# Side-chain replacements in a minibinder against a DUF3106 domain-containing protein

The surface that the binder covered was a mostly helical stretch of a DUF3106 domain-containing protein, where methionine, leucine and aromatic side chains lay among numerous arginines and glutamines. The binder, a 65-residue miniprotein with three helices, met it mainly through the second and third.

Target sequence: MSTMTRTTRLLLTLLLCASPCAALWAQDRPPGPPPGPPPHDGPGPRGAETPMPEWDTLSAQQRQVLIDALRERWNDAPDERPRMFRHARRWLDMTPEQRKQAKAGMDRFRNMSPEQRREAKALFERMRTLSPQQRNELQQRWQKMSPAERSAWLRAHPPVDD

Starting binder sequence: MSILEKAKKLFSGLDSDDTEVALEVAKSIFNRYSKEENGSEDEEKKLVKFAAFILIYLLFKVFYF

Here is the predicted structure of the unmutated complex.
């Protein structure tokens, strides 16, 4: 009974978010498992639970547990409703190829150093404010910067949140 | 087909300017492979996948509820 309850709550998390990027947002915490198949939380697998089947194979009672938990979260967090709906819509609009590529990109990001991740974030935030010509100029300058010059640039252009 | 066109086609439902920015950032991090005379398609595919991740991570700020 308690094992089924934990599995159901994990599935609810998957249904509410259904995002492969969730683990990447929590970069200052130990990696949390993403919703879905047995998660990887650092080296070696963590306690795997019995796999749950696809939605249409769940019992009606199991589906109702997930729906009721989602309803409760929706009703308890009115300020989050637009974000929750937008993320669900966007996930449903992705093709299988887009989801596959996002998952591969998350795997590659996991292998970046913390410094490289901070660098990518700062560059993205800066380049979004630049014209295409200014972006090209920054990229060319970046290629010629020494490690010390890149560090100085990052100190002058810190990413917004860390 | 260029790397940029491949990325734009893959993410055609997203803002094309943000896709370009994400690709430019990916190039800035891994540029030595994109400028090599004989760069392999495997490196090009890795660059496209990395740009896709940057786009998703930075634009969506995904929170799992």
């Amino acid at each position: 009974m308690s094992t089924m309850t934990r599995t159901t709550r994990l599935l609810l998390t998957l249904l509410l978010c259904a995002s492969p990027c969730a683990a990447l947002w929590a970069q200052d915490r130990p990696p949390g498992p993403p919703p879905g198949p047995p998660p990887h939380d650092g080296p070696g697998p963590r306690g795997a639970e019995t796999p749950m089947p696809e939605w249409d194979t769940l019992s009606a009672q199991q589906r109702q547990v997930l729906i009721d938990a989602l309803r409760e979260r929706w009703n308890d967090a009115p300020d989050e409703r637009p974000r929750m709906f937008r993320h669900a819509r966007r996930w449903l609009d992705m093709t299988p190829e887009q989801r596959k590529q996002a998952k591969a990109g998350m795997d590659r990001f996991r292998n970046m150093s913390p410094e490289q991740r901070r660098e990518a974030k700062a560059l993205f935030e800066r380049m979004r404010t630049l014209s295409p010509q200014q972006r090209n100029e920054l990229q060319q300058r970046w290629q010629k910067m020494s490690p010390a010059e890149r560090s100085a640039w990052l100190r002058a252009h810190p990413p917004v949140d860390d | 087909m260029s790397i940029l066109e491949k990325a734009k086609k893959l993410f055609s439902g997203l803002d094309s300017d943000d896709t370009e920015v994400a690709l430019e950032v990916a190039k800035s991090i891994f540029n030595r492979y994109s400028k090599e005379e004989n760069g392999s398609e495997d490196e090009e595919k890795k660059l496209v996948k990395f740009a896709a991740f940057i786009l998703i991570y930075l634009l969506f700020k995904v929170f799992y509820f």

All structures and effects described here came from computational prediction, and none was confirmed by experiment. Each variant was built on the current lead, the best design up to that point, and compared with it.

## E24L/I56Y

In the starting binder, E24 on helix 2 grazed target M127 and Q139, while I56 on helix 3 rested against target A102. With both replaced, the modelled interaction got stronger, and this variant became the current lead.

L24 nestled against target M127, R135 and Q139, and Y56 reached M94 as well as A102. The binder repositioned, its D17 taking over from E20 as the salt-bridge partner of target R135. Leucine plausibly suited the methionine and the neighboring aliphatic stems better than a carboxylate did, although the two replacements were not separated.

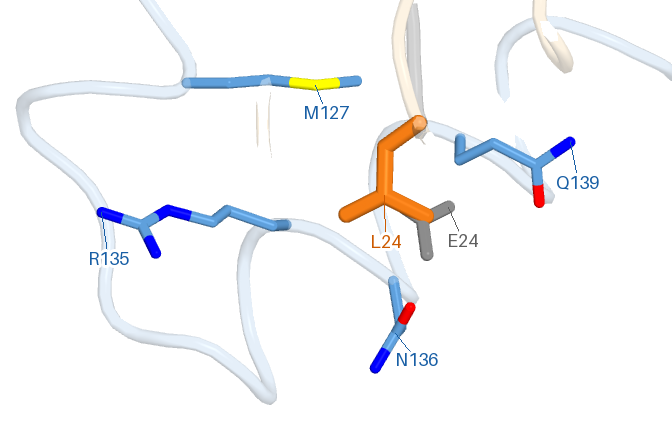
E24L beside target M127, R135, N136 and Q139, with the old side chain gray, the new one orange and target residues blue. Dashes in these pictures mark polar contacts in a single prediction; the text follows the consensus of the predictions, so the two can differ.

## R32Y/A52L

Binder R32, on helix 2, formed a salt bridge with target E119 but also lay against the like-charged R150. A52, on helix 3, touched target Q101. Replacing the pair left the score essentially level, and the current lead stayed.

Y32 only brushed target Q143, and L52 found no lasting partner. Relief of charge repulsion may have offset the lost salt bridge.

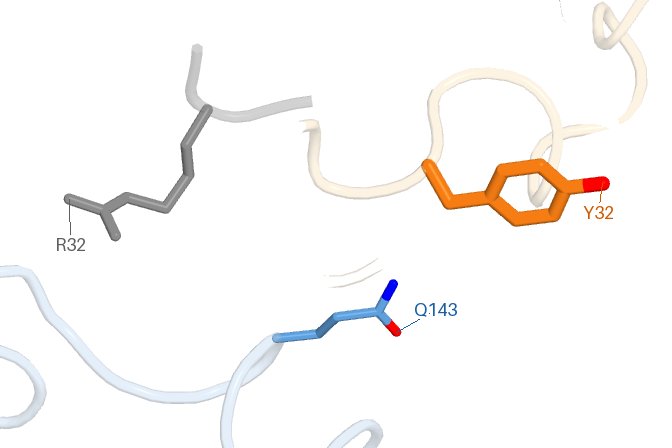
R32Y near target Q143, with the old binder overlaid on the new pose.

## L10T/V62Q

On helix 1, binder L10 touched target Q101 and made a backbone hydrogen bond to Q98; V62, late in helix 3, skimmed target H87. The variant was neither superior nor inferior by the score and was set aside.

T10 lost steady contact, Q62 grazed target R83, and binder F63 settled against target H87. The helix 1 contacts seemed dispensable, or were compensated as the binder moved.

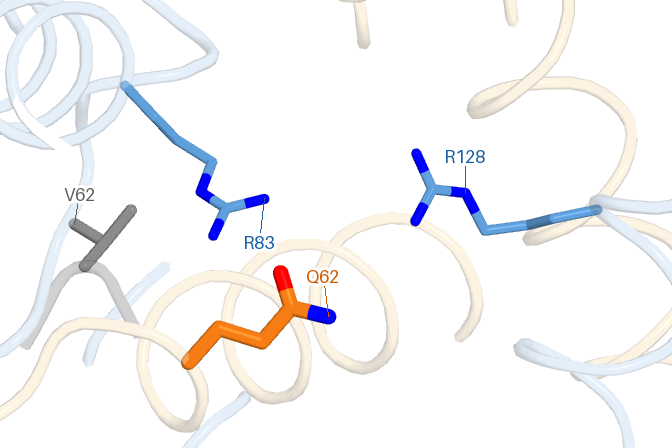
V62Q with target R83 and R128, the old binder superimposed on the new pose.

## F60Y

Binder F60, on helix 3, leaned on target H87 and formed a backbone hydrogen bond with it. Adding a hydroxyl made no appreciable difference to the modelled interface, so phenylalanine was retained.

Y60 barely reached target M106. In the altered pose, binder L59 left target F124 for H87, perhaps filling in for the displaced ring.

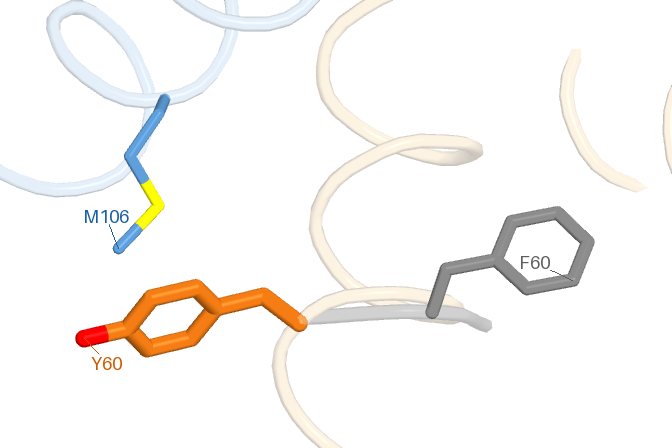
F60Y near target M106, with the old binder overlaid on the new pose.

## Y64K

Binder Y64, in the C-terminal tail, had no consistent contact with the target. With lysine there, the modelled interaction held steady, and the current lead was kept.

K64 was equally unattached, so its charge apparently found nothing to pair with. Elsewhere, binder F30 picked up target R108 without evident benefit.

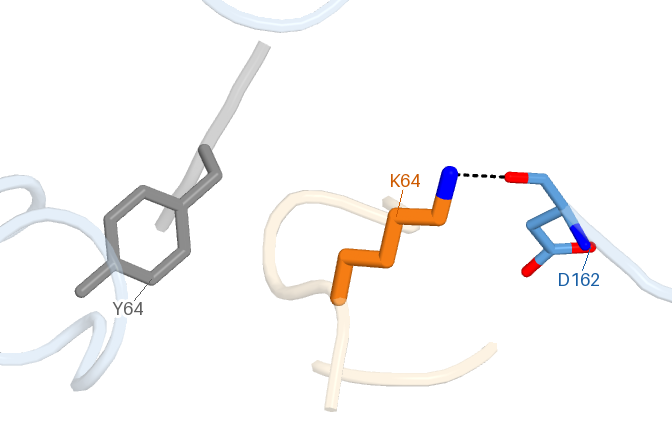
Y64K and target D162, with the old binder overlaid on the new pose.

## Y64L

The same unengaged tyrosine was next replaced with leucine. This variant also scored on a par with the current lead and was not adopted.

L64 did reach target M106, but a hydrophobic contact from a presumably flexible tail seemed to be worth little.

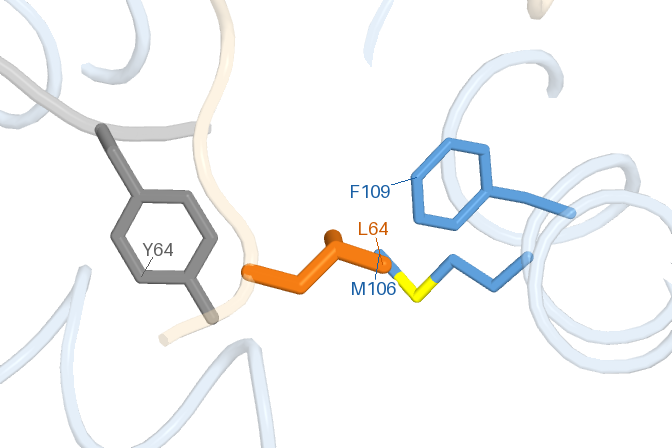
Y64L with target M106 and F109, the old binder superimposed on the new pose.

## Y56H

Binder Y56 lay against target M94 and A102. Histidine left the modelled interface about as good as before, and tyrosine stayed.

H56 kept M94 and gave up A102 as the binder moved. A smaller, more polar ring could apparently serve here too.

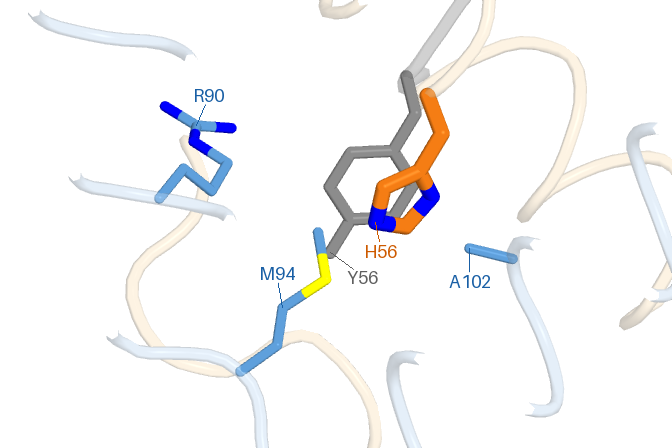
Y56H among target R90, M94 and A102.

## F53L/F63W

Within helix 3, binder F53 covered target G105, M106 and F109, whereas F63 had no stable partner. The double replacement brought no real change in the score and was dropped.

L53 lost steady contact, while W63 lay against target M84 and hydrogen-bonded to its backbone. Binder L10 and L14 lost links to target Q98 and R90. Either gains balanced losses, or the F53 ring had contributed less than its contacts suggested.

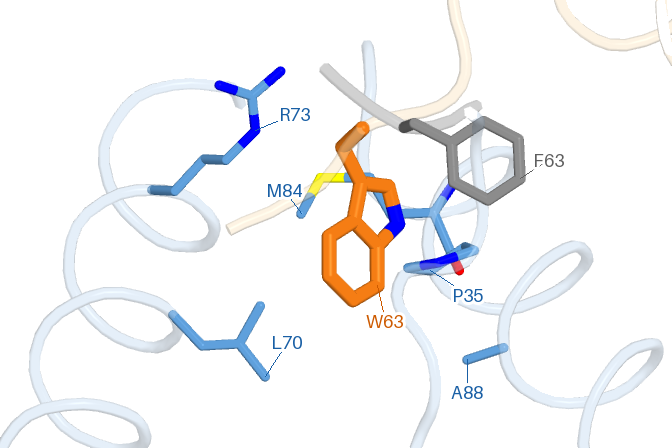
F63W with target L70, R73, M84 and A88, the old binder overlaid on the new pose.

## K49Y/F63M

Binder K49, on helix 3, touched target Q101, and F63 was again without a regular contact. The modelled interaction became neither stronger nor weaker, leaving the current lead in place.

Y49 kept Q101, M63 only skimmed target R73, and binder Y56 slipped off target M94. Neither new side chain appeared to add substantial packing.

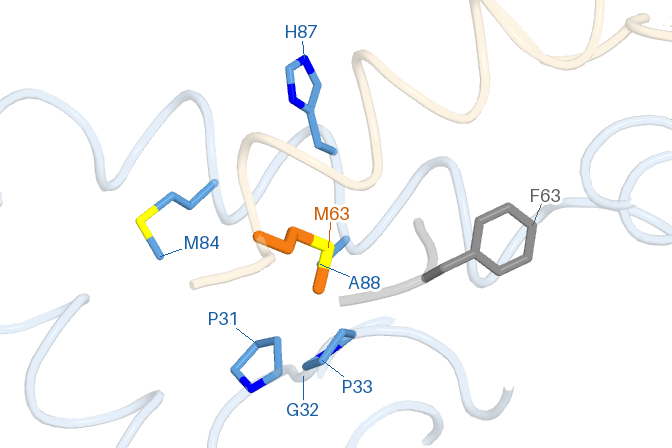
F63M with target M84, H87 and A88, the old binder overlaid on the new pose.

## F53Y

Binder F53, over target G105, M106 and F109, was now replaced alone. By the score, tyrosine was equivalent, and it was not carried forward.

Y53 retained G105 and F109 and exchanged M106 for target R108 and M112. Touching a wider patch evidently did not amount to a better fit.

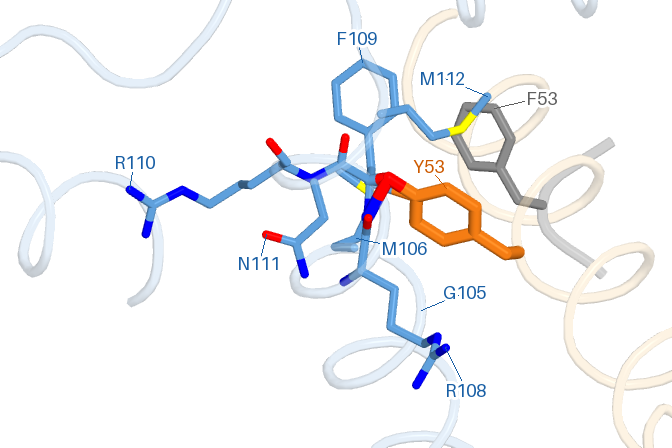
F53Y beside target G105, M106, R108, F109 and M112.

## D17T

Binder D17, near the start of helix 2, made a salt bridge with target R135. The modelled interface was largely unaffected by threonine, and aspartate remained.

T17 kept only a glancing contact with R135, and binder Y33 left target Q116. The ion pair may have been worth little because water competes well for exposed charges.

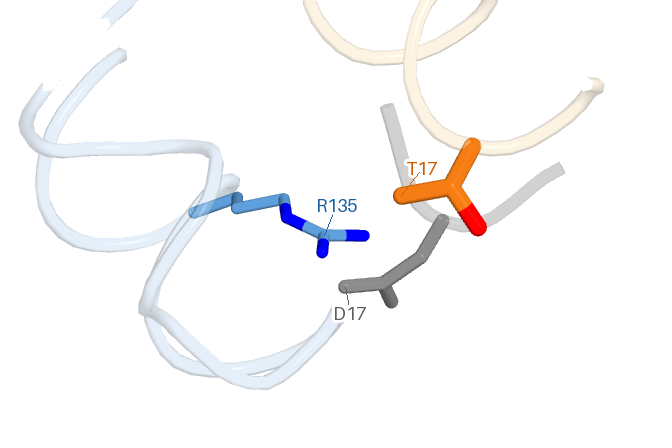
D17T next to target R135.

## L14A/Y33D

Binder L14, in the loop after helix 1, rested on target R90. Y33, on helix 2, touched target Q116 and hydrogen-bonded to E119. The variant roughly tied with the current lead, which was kept.

Neither new residue held a contact, and binder R32 and F60 lost their packing against target R150 and H87. The contacts did not explain why these losses cost so little.

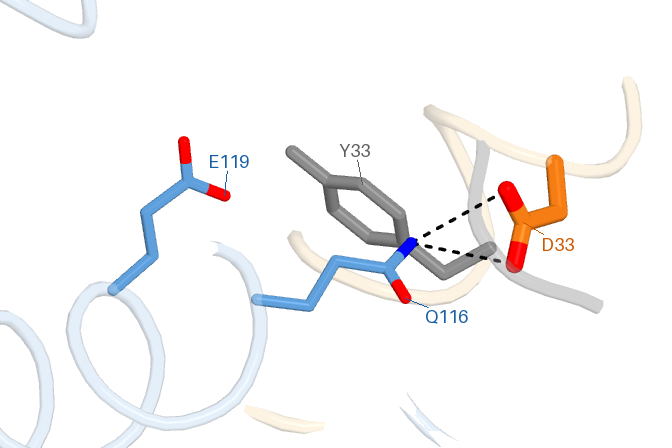
Y33D near target Q116 and E119.

## F50L/F53S

Binder F50 lay against target R108, and F53, one helical turn along, covered target G105, M106 and F109. With both rings replaced, the modelled interface improved greatly, and the variant became the current lead.

L50 met target M112, while S53 sat against G105 and hydrogen-bonded to its backbone and to R108. As the binder resettled, its Y33, I54 and Y57 gained target M112, F109 and M106, respectively; L10 let go of target Q98 and Q101, and I29 loosened from A120.

A glycine leaves a helix backbone accessible, and a small hydroxyl side chain may have exploited that while letting neighbors approach. This would fit the lack of gain with leucine or tyrosine at binder position 53, but serine was never tested apart from F50L.

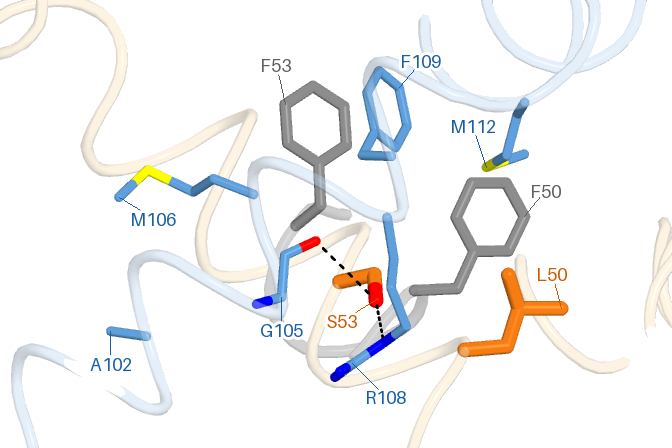
F50L/F53S with target A102, G105, M106, R108, F109 and M112.

## L58M

Binder L58, on helix 3, sat against target K121 and F124. Methionine proved superior by the score and was carried into the current lead.

M58 had the same partners, and binder Y57 lost target M106, so no added contact accounted for the gain. The flexible, unbranched chain may have fitted better between the lysine stem and the aromatic ring.

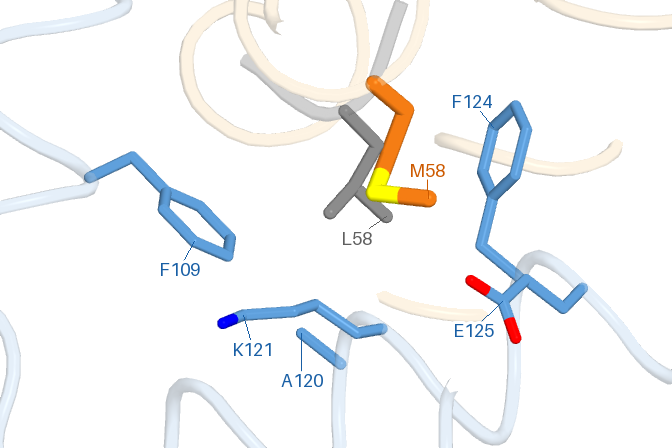
L58M among target F109, A120, K121, F124 and E125.

## A22T/K49E

Binder A22, on helix 2, lightly touched target F124, and K49 now lay along target R108. The modelled interaction got weaker with these replacements, and both were discarded.

T22 still just grazed F124. E49 formed no salt bridge with R108 and scarcely touched it, while binder D18 and F63 lost target F124 and H87. Lost lysine packing or the poorer helix propensity of threonine could have been responsible.

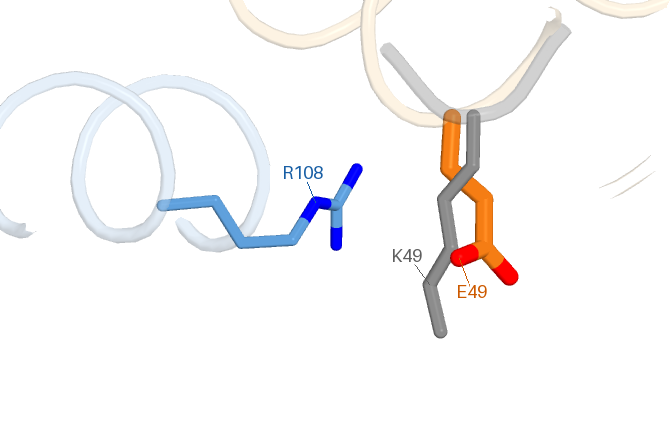
K49E beside target R108.

## I29V/Y56I

Binder I29, on helix 2, made light contact with target M112, Q116, E119, A120, L123 and W142, and Y56 rested on target A102. Shortening the first and restoring the original isoleucine at the second made the modelled interface deteriorate sharply. The current lead stood.

V29 no longer reached Q116 or W142. I56 touched target A102 and M106, and binder V62 gained target M84, but Y57 lost target R110. Valine may have left a gap, or position 56 may have needed a ring, consistent with the earlier tolerance of histidine. The pairing left the cause unresolved.

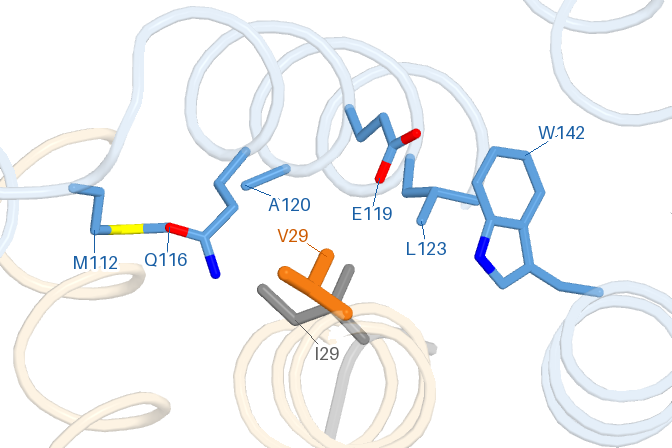
I29V among target M112, Q116, E119, A120, L123 and W142.

## The resulting design

The best design combined E24L, F50L, F53S, I56Y and L58M. It was far superior to the start by the score, and its interface was predicted with confidence.

Final binder sequence: MSILEKAKKLFSGLDSDDTEVALLVAKSIFNRYSKEENGSEDEEKKLVKLAASILYYMLFKVFYF

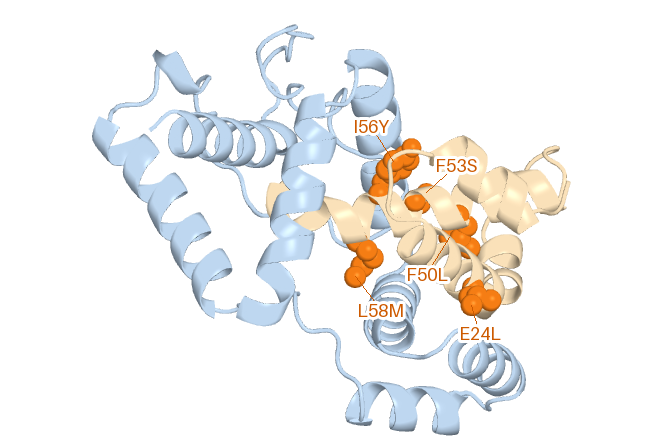
The final complex, with the target pale blue, the binder pale orange and side chains differing from the start as orange spheres.

## What the predictions favor on this target

The predictions favored nonpolar side chains along the target patch of A120, L123, F124 and M127, supplied by binder V21, L24, V25 and M58. Methionine over leucine at position 58 was the only gain isolated to one replacement. Binder I54 and Y57 covered target F109, and F60 lay among target H87, W91, M94 and M106.

Opposite target G105, R108, F109 and M112, the largest predicted gain came from leucine at binder position 50 together with a small hydrogen-bonding serine at 53. The models also supported keeping isoleucine at 29 with a ring at 56, and alanine at 22 with lysine at 49, though each was judged only as a pair.

The combinations to avoid were I29V/Y56I and A22T/K49E; an opposite charge beside a target arginine did not guarantee a salt bridge. Replacements at binder positions 10, 17 and 62 to 64 changed little, suggesting that close fit along helices 2 and 3 mattered more to predicted binding than contacts at the edges.